# Fitting a nanobody to a strand edge and an acidic helix

How does a protein grip a surface that mixes backbone, hydrocarbon and charge? Our target, a DUF4258 domain-containing protein from Cyanophyceae, presents the edge of a strand beside a helix where glutamates sit among hydrophobic side chains. Covering the greasy parts also takes water away from their polar neighbours, which then need new partners.

The target sequence: MENFRYQLTEHASEQVSKRNIQLEWIEQVLQSPIKTKPDDKDPELRAAYGVIPEKDDRILRVVYNFTVEPWKIVTAHFDRNATSKHKRGLL

The starting nanobody: QLQLVESGGGLVQAGGSLRLSCTASGSANSMGWFRQGPGKEREFVASIDVATGTTYYVDSVKGRFTISRDNAKNTLYLQMNSLKSEDTAVYYCAAFVLEGGILSVHWGKGTRVTVSS

Every structure and binding effect here is predicted by computation, and none is measured in a laboratory. Residues are numbered sequentially along each chain, without an antibody numbering scheme, and all mutations are in the binder.

At the start, the binder's Gly101, Leu103 and Val105 form backbone hydrogen bonds with the target's strand at Leu8, Tyr6 and Phe4. The binder's Phe96 rests on the helix, its Ser30 and Ser47 hydrogen-bond to target Glu24, and its Tyr56 to target Gln22.

## Asparagine 29 to serine, serine 104 to glycine

What is your verdict on these two smaller residues: tighter, looser or the same? Much looser, the prediction says. Originally Asn29 lies against target Leu23, while Ser104 only grazes target Phe4 and Arg5. The variant has no reliable bound arrangement. Glycine may make the strand-pairing segment too flexible, but either mutation could be responsible.

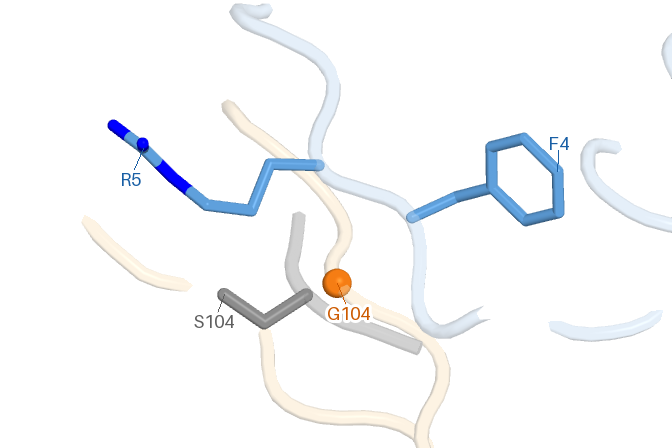
Serine 104 to glycine, overlaid on the earlier pose near target Phe4 and Arg5, with the old residue gray, the new orange and the target's blue. Here and below, any dashes link polar atoms that lie close in one sampled model; the text counts only contacts that most of the models share.

## Phenylalanine 96 to isoleucine, serine 104 to arginine

Which direction does binding move with this pair? Steeply downward, as computed. Phe96 covers target Leu23, Glu24 and Glu27, and the variant cannot be placed with confidence. Losing that broad ring is a plausible cause, though so is adding the arginine.

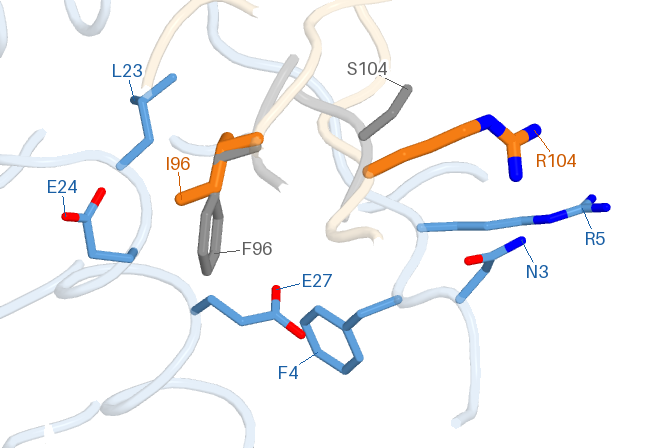
Phenylalanine 96 to isoleucine and serine 104 to arginine, with target Phe4, Arg5, Leu23, Glu24 and Glu27.

## Asparagine 29 to aspartate, glycine 101 to leucine

Consider these together: do they raise, lower or preserve binding? They raise predicted binding. Leu101 keeps the backbone bond to target Leu8 and adds packing against Leu8, Thr9 and Glu10, while Asp29 largely lets go of target Leu23. The added packing seems the likelier benefit, although neither mutation is isolated. Both carry forward in the best design so far.

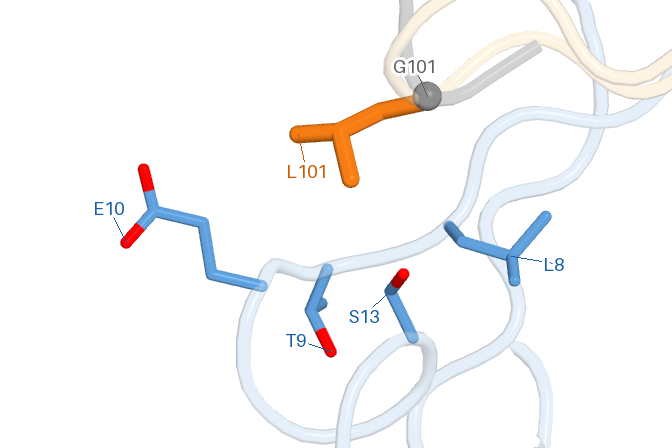
Glycine 101 to leucine, with target Leu8, Thr9, Glu10 and Ser13.

## Serine 47 to arginine, serine 104 to tryptophan

Can you tell me whether this variant binds worse or better? Far worse, by prediction. Ser47 simply touches target Glu24; Arg47 forms a salt bridge with it and hydrogen-bonds to target Gln22. Trp104 leans on target Arg5, which serine hardly reaches. Yet the binder's Tyr56 loses its hold on target Gln22 and Trp25, so the new contacts may displace more valuable ones.

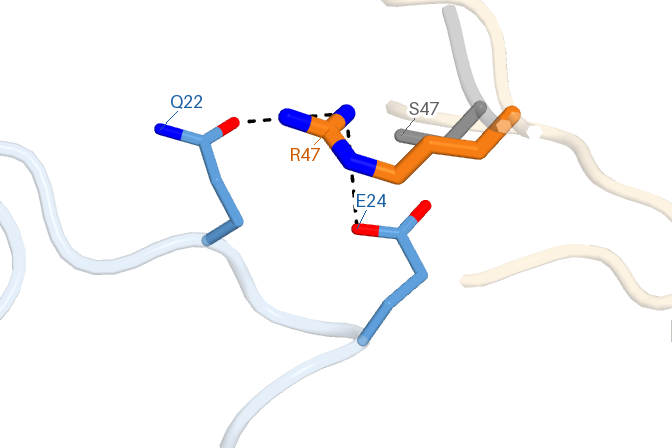
Serine 47 to arginine, with target Gln22 and Glu24.

## Serine 30 to tyrosine, leucine 101 to methionine

After these mutations, how does the binder compare with the best design so far? It is predicted to bind far worse, and no trustworthy complex emerges. Tyrosine may be too bulky where Ser30 bonds to target Glu24, though methionine could also disturb Leu101's packing.

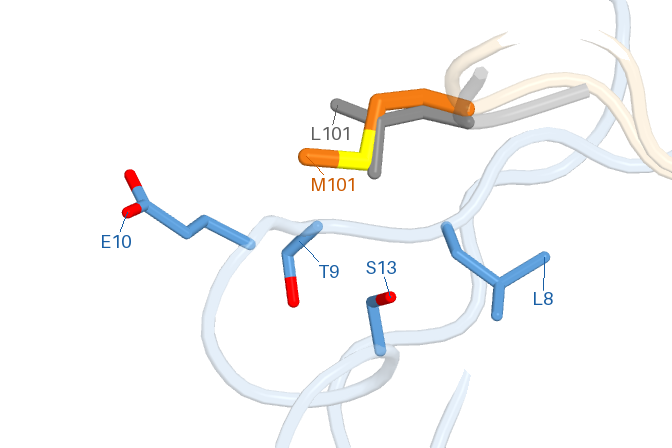
Leucine 101 to methionine, with target Leu8, Thr9, Glu10 and Ser13.

## Isoleucine 102 to arginine, leucine 103 to aspartate

Do these charges strengthen or weaken the complex? They greatly weaken it in the model, leaving its geometry uncertain. Ile102 normally meets target Gln7, and Leu103 nestles against target Tyr6 and Leu23. Burying aspartate among those hydrophobic groups is probably costly, and arginine may contribute too.

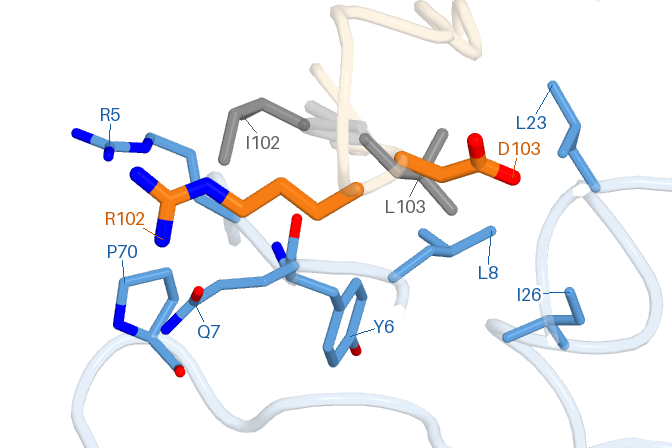
Isoleucine 102 to arginine and leucine 103 to aspartate, overlaid on the earlier pose near target Arg5, Tyr6, Gln7 and Leu23.

## Tyrosine 56 to threonine, valine 105 to tryptophan

Your verdict here: tighter, looser or unchanged? Computed binding is far looser. Trp105 keeps valine's backbone bond and its contact with target Glu27, and spreads over target Phe4, Tyr6 and Ile26. Thr56, however, exchanges tyrosine's contacts with target Gln22 and Trp25 for Glu54. That loss may dominate, or the tryptophan may crowd its site.

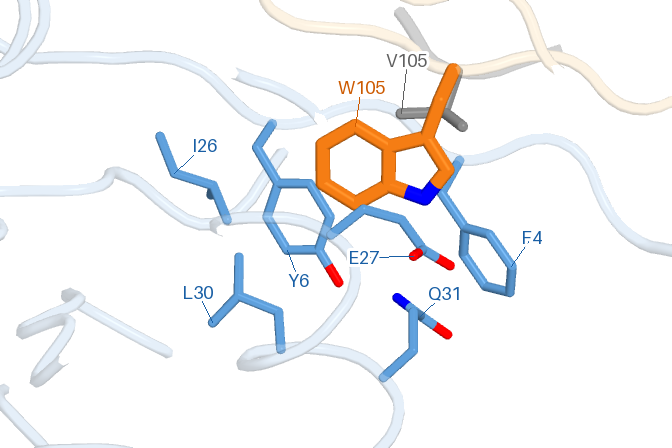
Valine 105 to tryptophan, with target Phe4, Tyr6, Ile26 and Glu27.

## Isoleucine 102 to glutamate

Which way does binding move with an acid here? Predicted binding stays about flat. Packing against target Gln7 gives way to a salt bridge with target Arg5. The attraction perhaps only repays the lost packing and the cost of shedding water. Isoleucine stays.

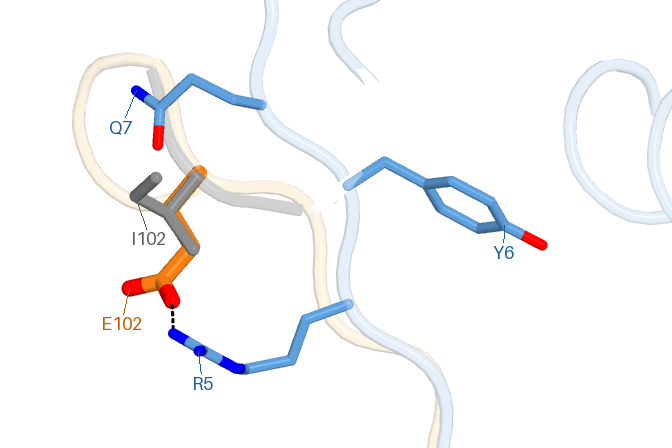
Isoleucine 102 to glutamate, with target Arg5, Tyr6 and Gln7.

## Serine 47 to arginine

Consider this arginine alone: does it raise, lower or preserve binding? It lowers modelled binding. Arg47 again engages target Glu24 and Gln22, and the binder's Tyr56 again loses Gln22, suggesting competition for that partner. The drop is smaller than when Trp104 accompanies it, so that tryptophan probably carries its own penalty.

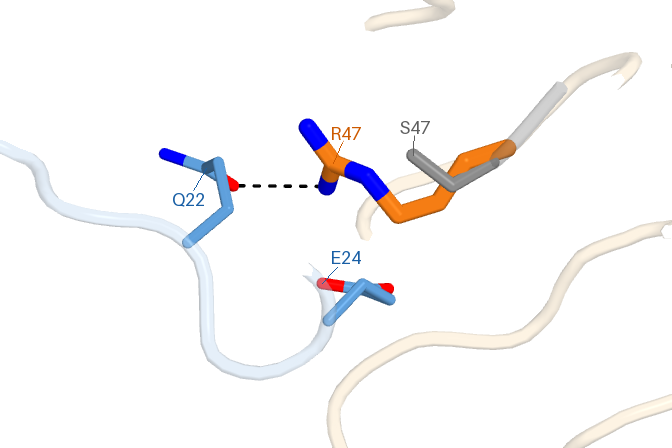
Serine 47 to arginine, beside target Gln22 and Glu24.

## Isoleucine 102 to phenylalanine, histidine 106 to threonine

Would you say binding gets worse or better? Most likely neither, according to the prediction. Phe102 touches target Gln7 as isoleucine does, and Thr106, like histidine, only brushes target Asn3. Neither mutation is kept.

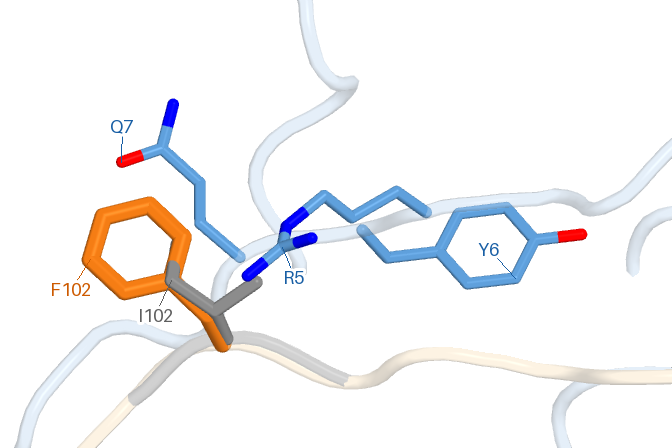
Isoleucine 102 to phenylalanine, with target Arg5, Tyr6 and Gln7.

## Leucine 101 to tryptophan

With this larger side chain, how does the binder compare with the best design so far? It is expected to bind worse. The backbone bond survives, but packing shifts from target Leu8, Thr9 and Glu10 to Glu10 and Ser13. The rigid ring apparently fits the end of the strand less well than leucine.

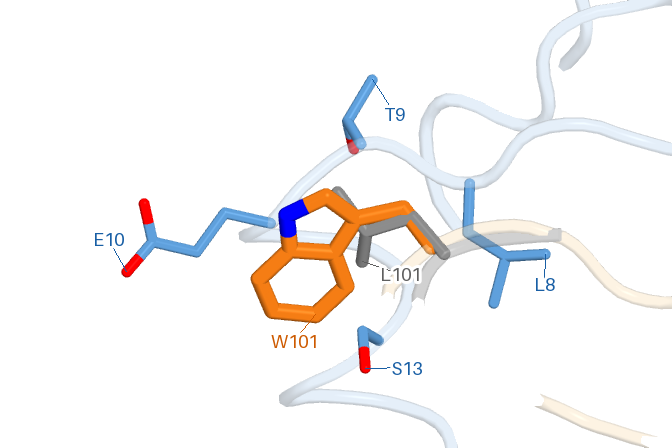
Leucine 101 to tryptophan, with target Leu8, Thr9, Glu10 and Ser13.

## Serine 30 to glycine, methionine 31 to glycine

Do adjacent glycines strengthen or weaken the complex? They weaken the predicted complex. Ser30's hydrogen bond to target Glu24 disappears, as does Met31's faint contact with it. Neither glycine holds the target steadily, and a floppier loop may add to the cost.

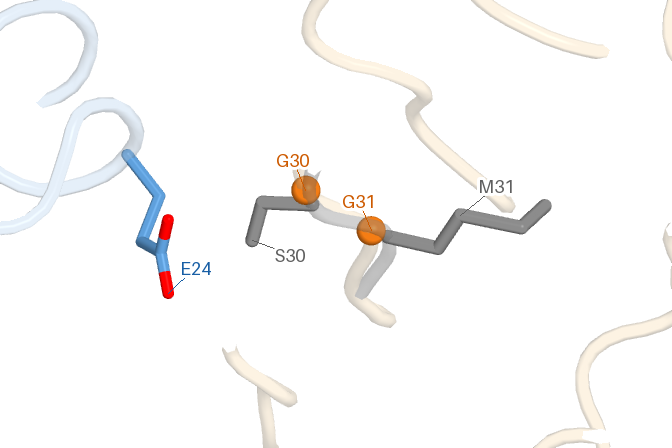
Serine 30 and methionine 31 to glycine, with target Glu24.

## Serine 30 to threonine, isoleucine 102 to arginine

Tighter, looser or the same: what do you say? Far looser in the computation, with no dependable pose to inspect. Threonine could in principle retain Ser30's bond to target Glu24, but its methyl group may interfere. Arg102, replacing isoleucine against target Gln7, may be repelled by target Arg5. We cannot separate these possibilities.

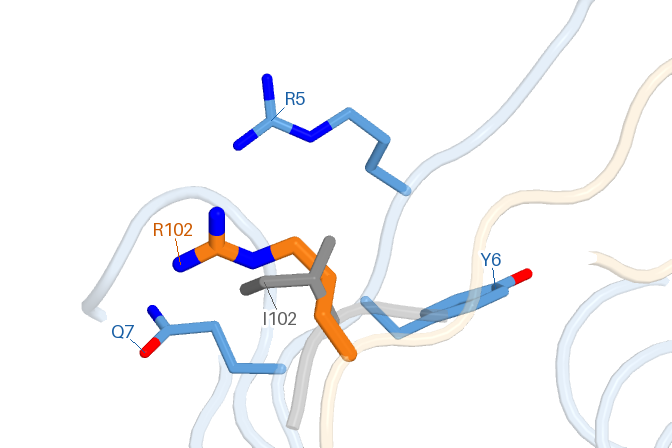
Isoleucine 102 to arginine, overlaid on the earlier pose near target Arg5, Tyr6 and Gln7.

## Serine 47 to threonine, tyrosine 56 to glycine

Where does binding go with this pair? Downward, as modelled. Thr47 adds a hydrogen bond to serine's contact with target Glu24, but Gly56 gives up target Gln22 and Trp25. The missing tyrosine probably outweighs the added bond.

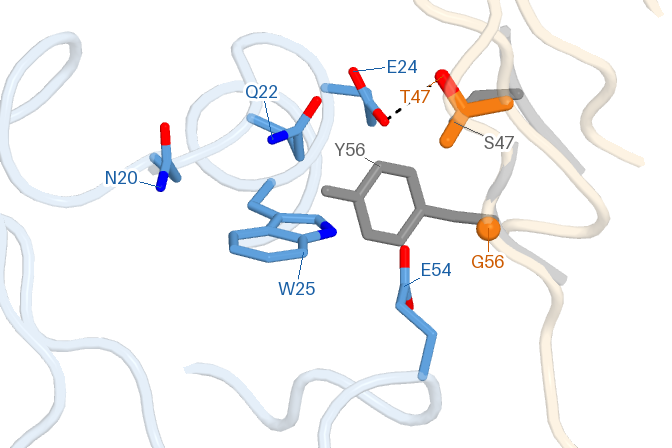
Serine 47 to threonine and tyrosine 56 to glycine, with target Gln22, Glu24, Trp25 and Glu54.

## Serine 30 to asparagine

Consider an amide here: is binding raised, lowered or preserved? It is predicted to rise. Serine bonds to target Glu24, whereas asparagine reaches both Glu24 and Gln22. Its longer, unbranched stem plausibly positions the amide between them. The binder's Ser47 also regains its bond to Glu24. Asn30 joins the best design so far.

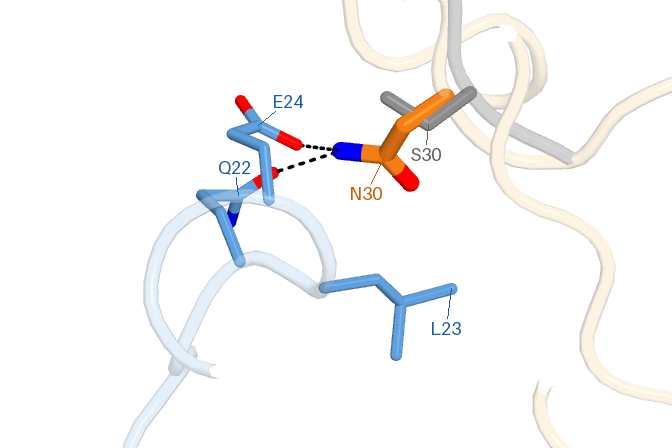
Serine 30 to asparagine, with target Gln22, Leu23 and Glu24.

## Aspartate 49 to asparagine, glycine 100 to aspartate

Can you tell whether this variant does worse or better? Far better in predicted binding. Asp49 scarcely reaches target Gln22, while Asn49 hydrogen-bonds to it and removes a negative charge near the acidic helix. Position 100 has no stable target contact before or after, so contacts cannot explain any part it plays. Both mutations carry forward, their shares unknown.

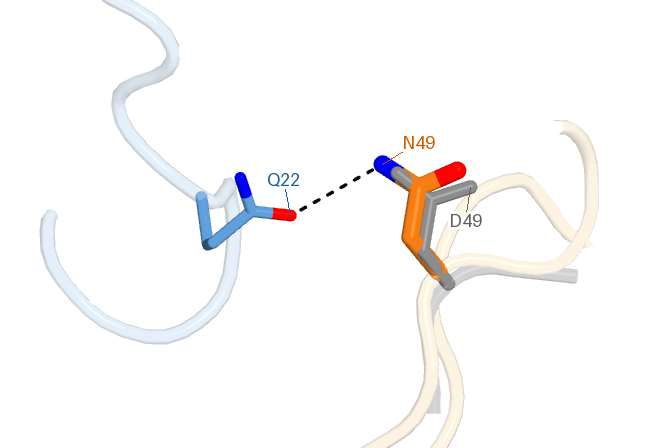
Aspartate 49 to asparagine, with target Gln22.

## Tyrosine 56 to leucine, valine 105 to asparagine

How does this variant stand against the best design so far? Its computed binding is far worse. Leu56 retains target Trp25 and Glu54 but loses Gln22. Asn105 gains hydrogen bonds to target Glu27 and the Phe4 backbone, yet lacks valine's packing against Phe4. The binder's Phe34 and Phe44 also leave target Gln28. The polar gains seemingly cannot repay the lost packing.

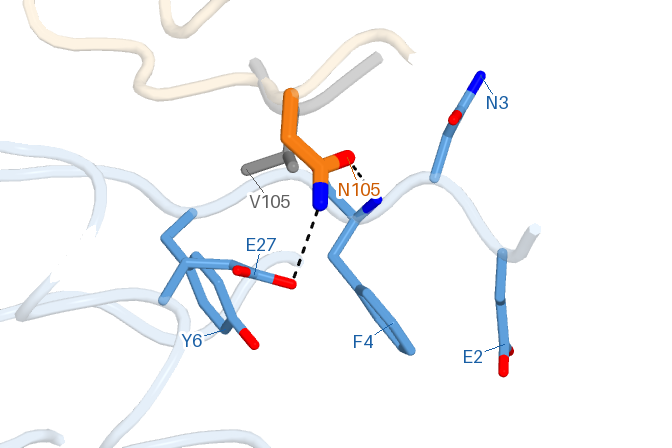
Valine 105 to asparagine, with target Asn3, Phe4, Tyr6 and Glu27.

## What the target wants

The best design overall combines Asp29, Asn30, Asn49, Asp100 and Leu101. Its interface is confidently modelled, and it is predicted to bind far better than the starting nanobody.

Its sequence: QLQLVESGGGLVQAGGSLRLSCTASGSADNMGWFRQGPGKEREFVASINVATGTTYYVDSVKGRFTISRDNAKNTLYLQMNSLKSEDTAVYYCAAFVLEDLILSVHWGKGTRVTVSS

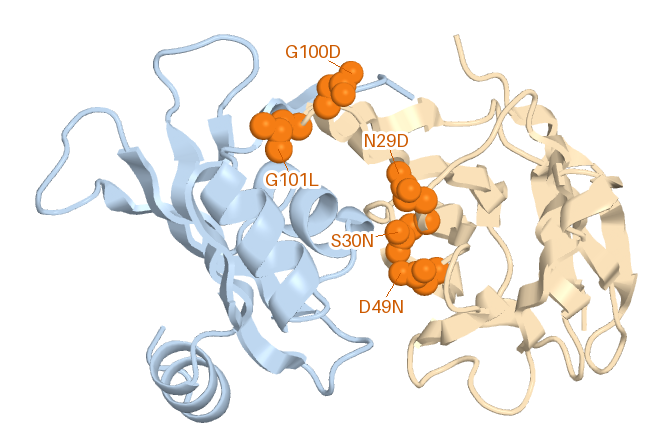
The whole final complex, target pale blue and binder pale orange, with side chains that differ from the start as orange spheres.

Along the target's strand, the predictions favor backbone pairing through binder positions 101, 103 and 105, with moderately sized hydrophobic side chains: leucine, leucine and valine. Position 102 tolerates isoleucine, glutamate or phenylalanine. Around the helix, they favor aromatic cover from the binder's Tyr56 and Phe96, and compact, neutral hydrogen-bonding groups at Asn30, Ser47 and Asn49, facing target Gln22 and Glu24.

They disfavor arginine at binder position 47 and tryptophan at 101. On the less certain evidence of paired mutations, they also discourage arginine at 102, aspartate at 103, and replacing Tyr56, Phe96, Ser104 or Val105. Before counting on a new salt bridge or a larger ring, ask which existing contacts it would displace.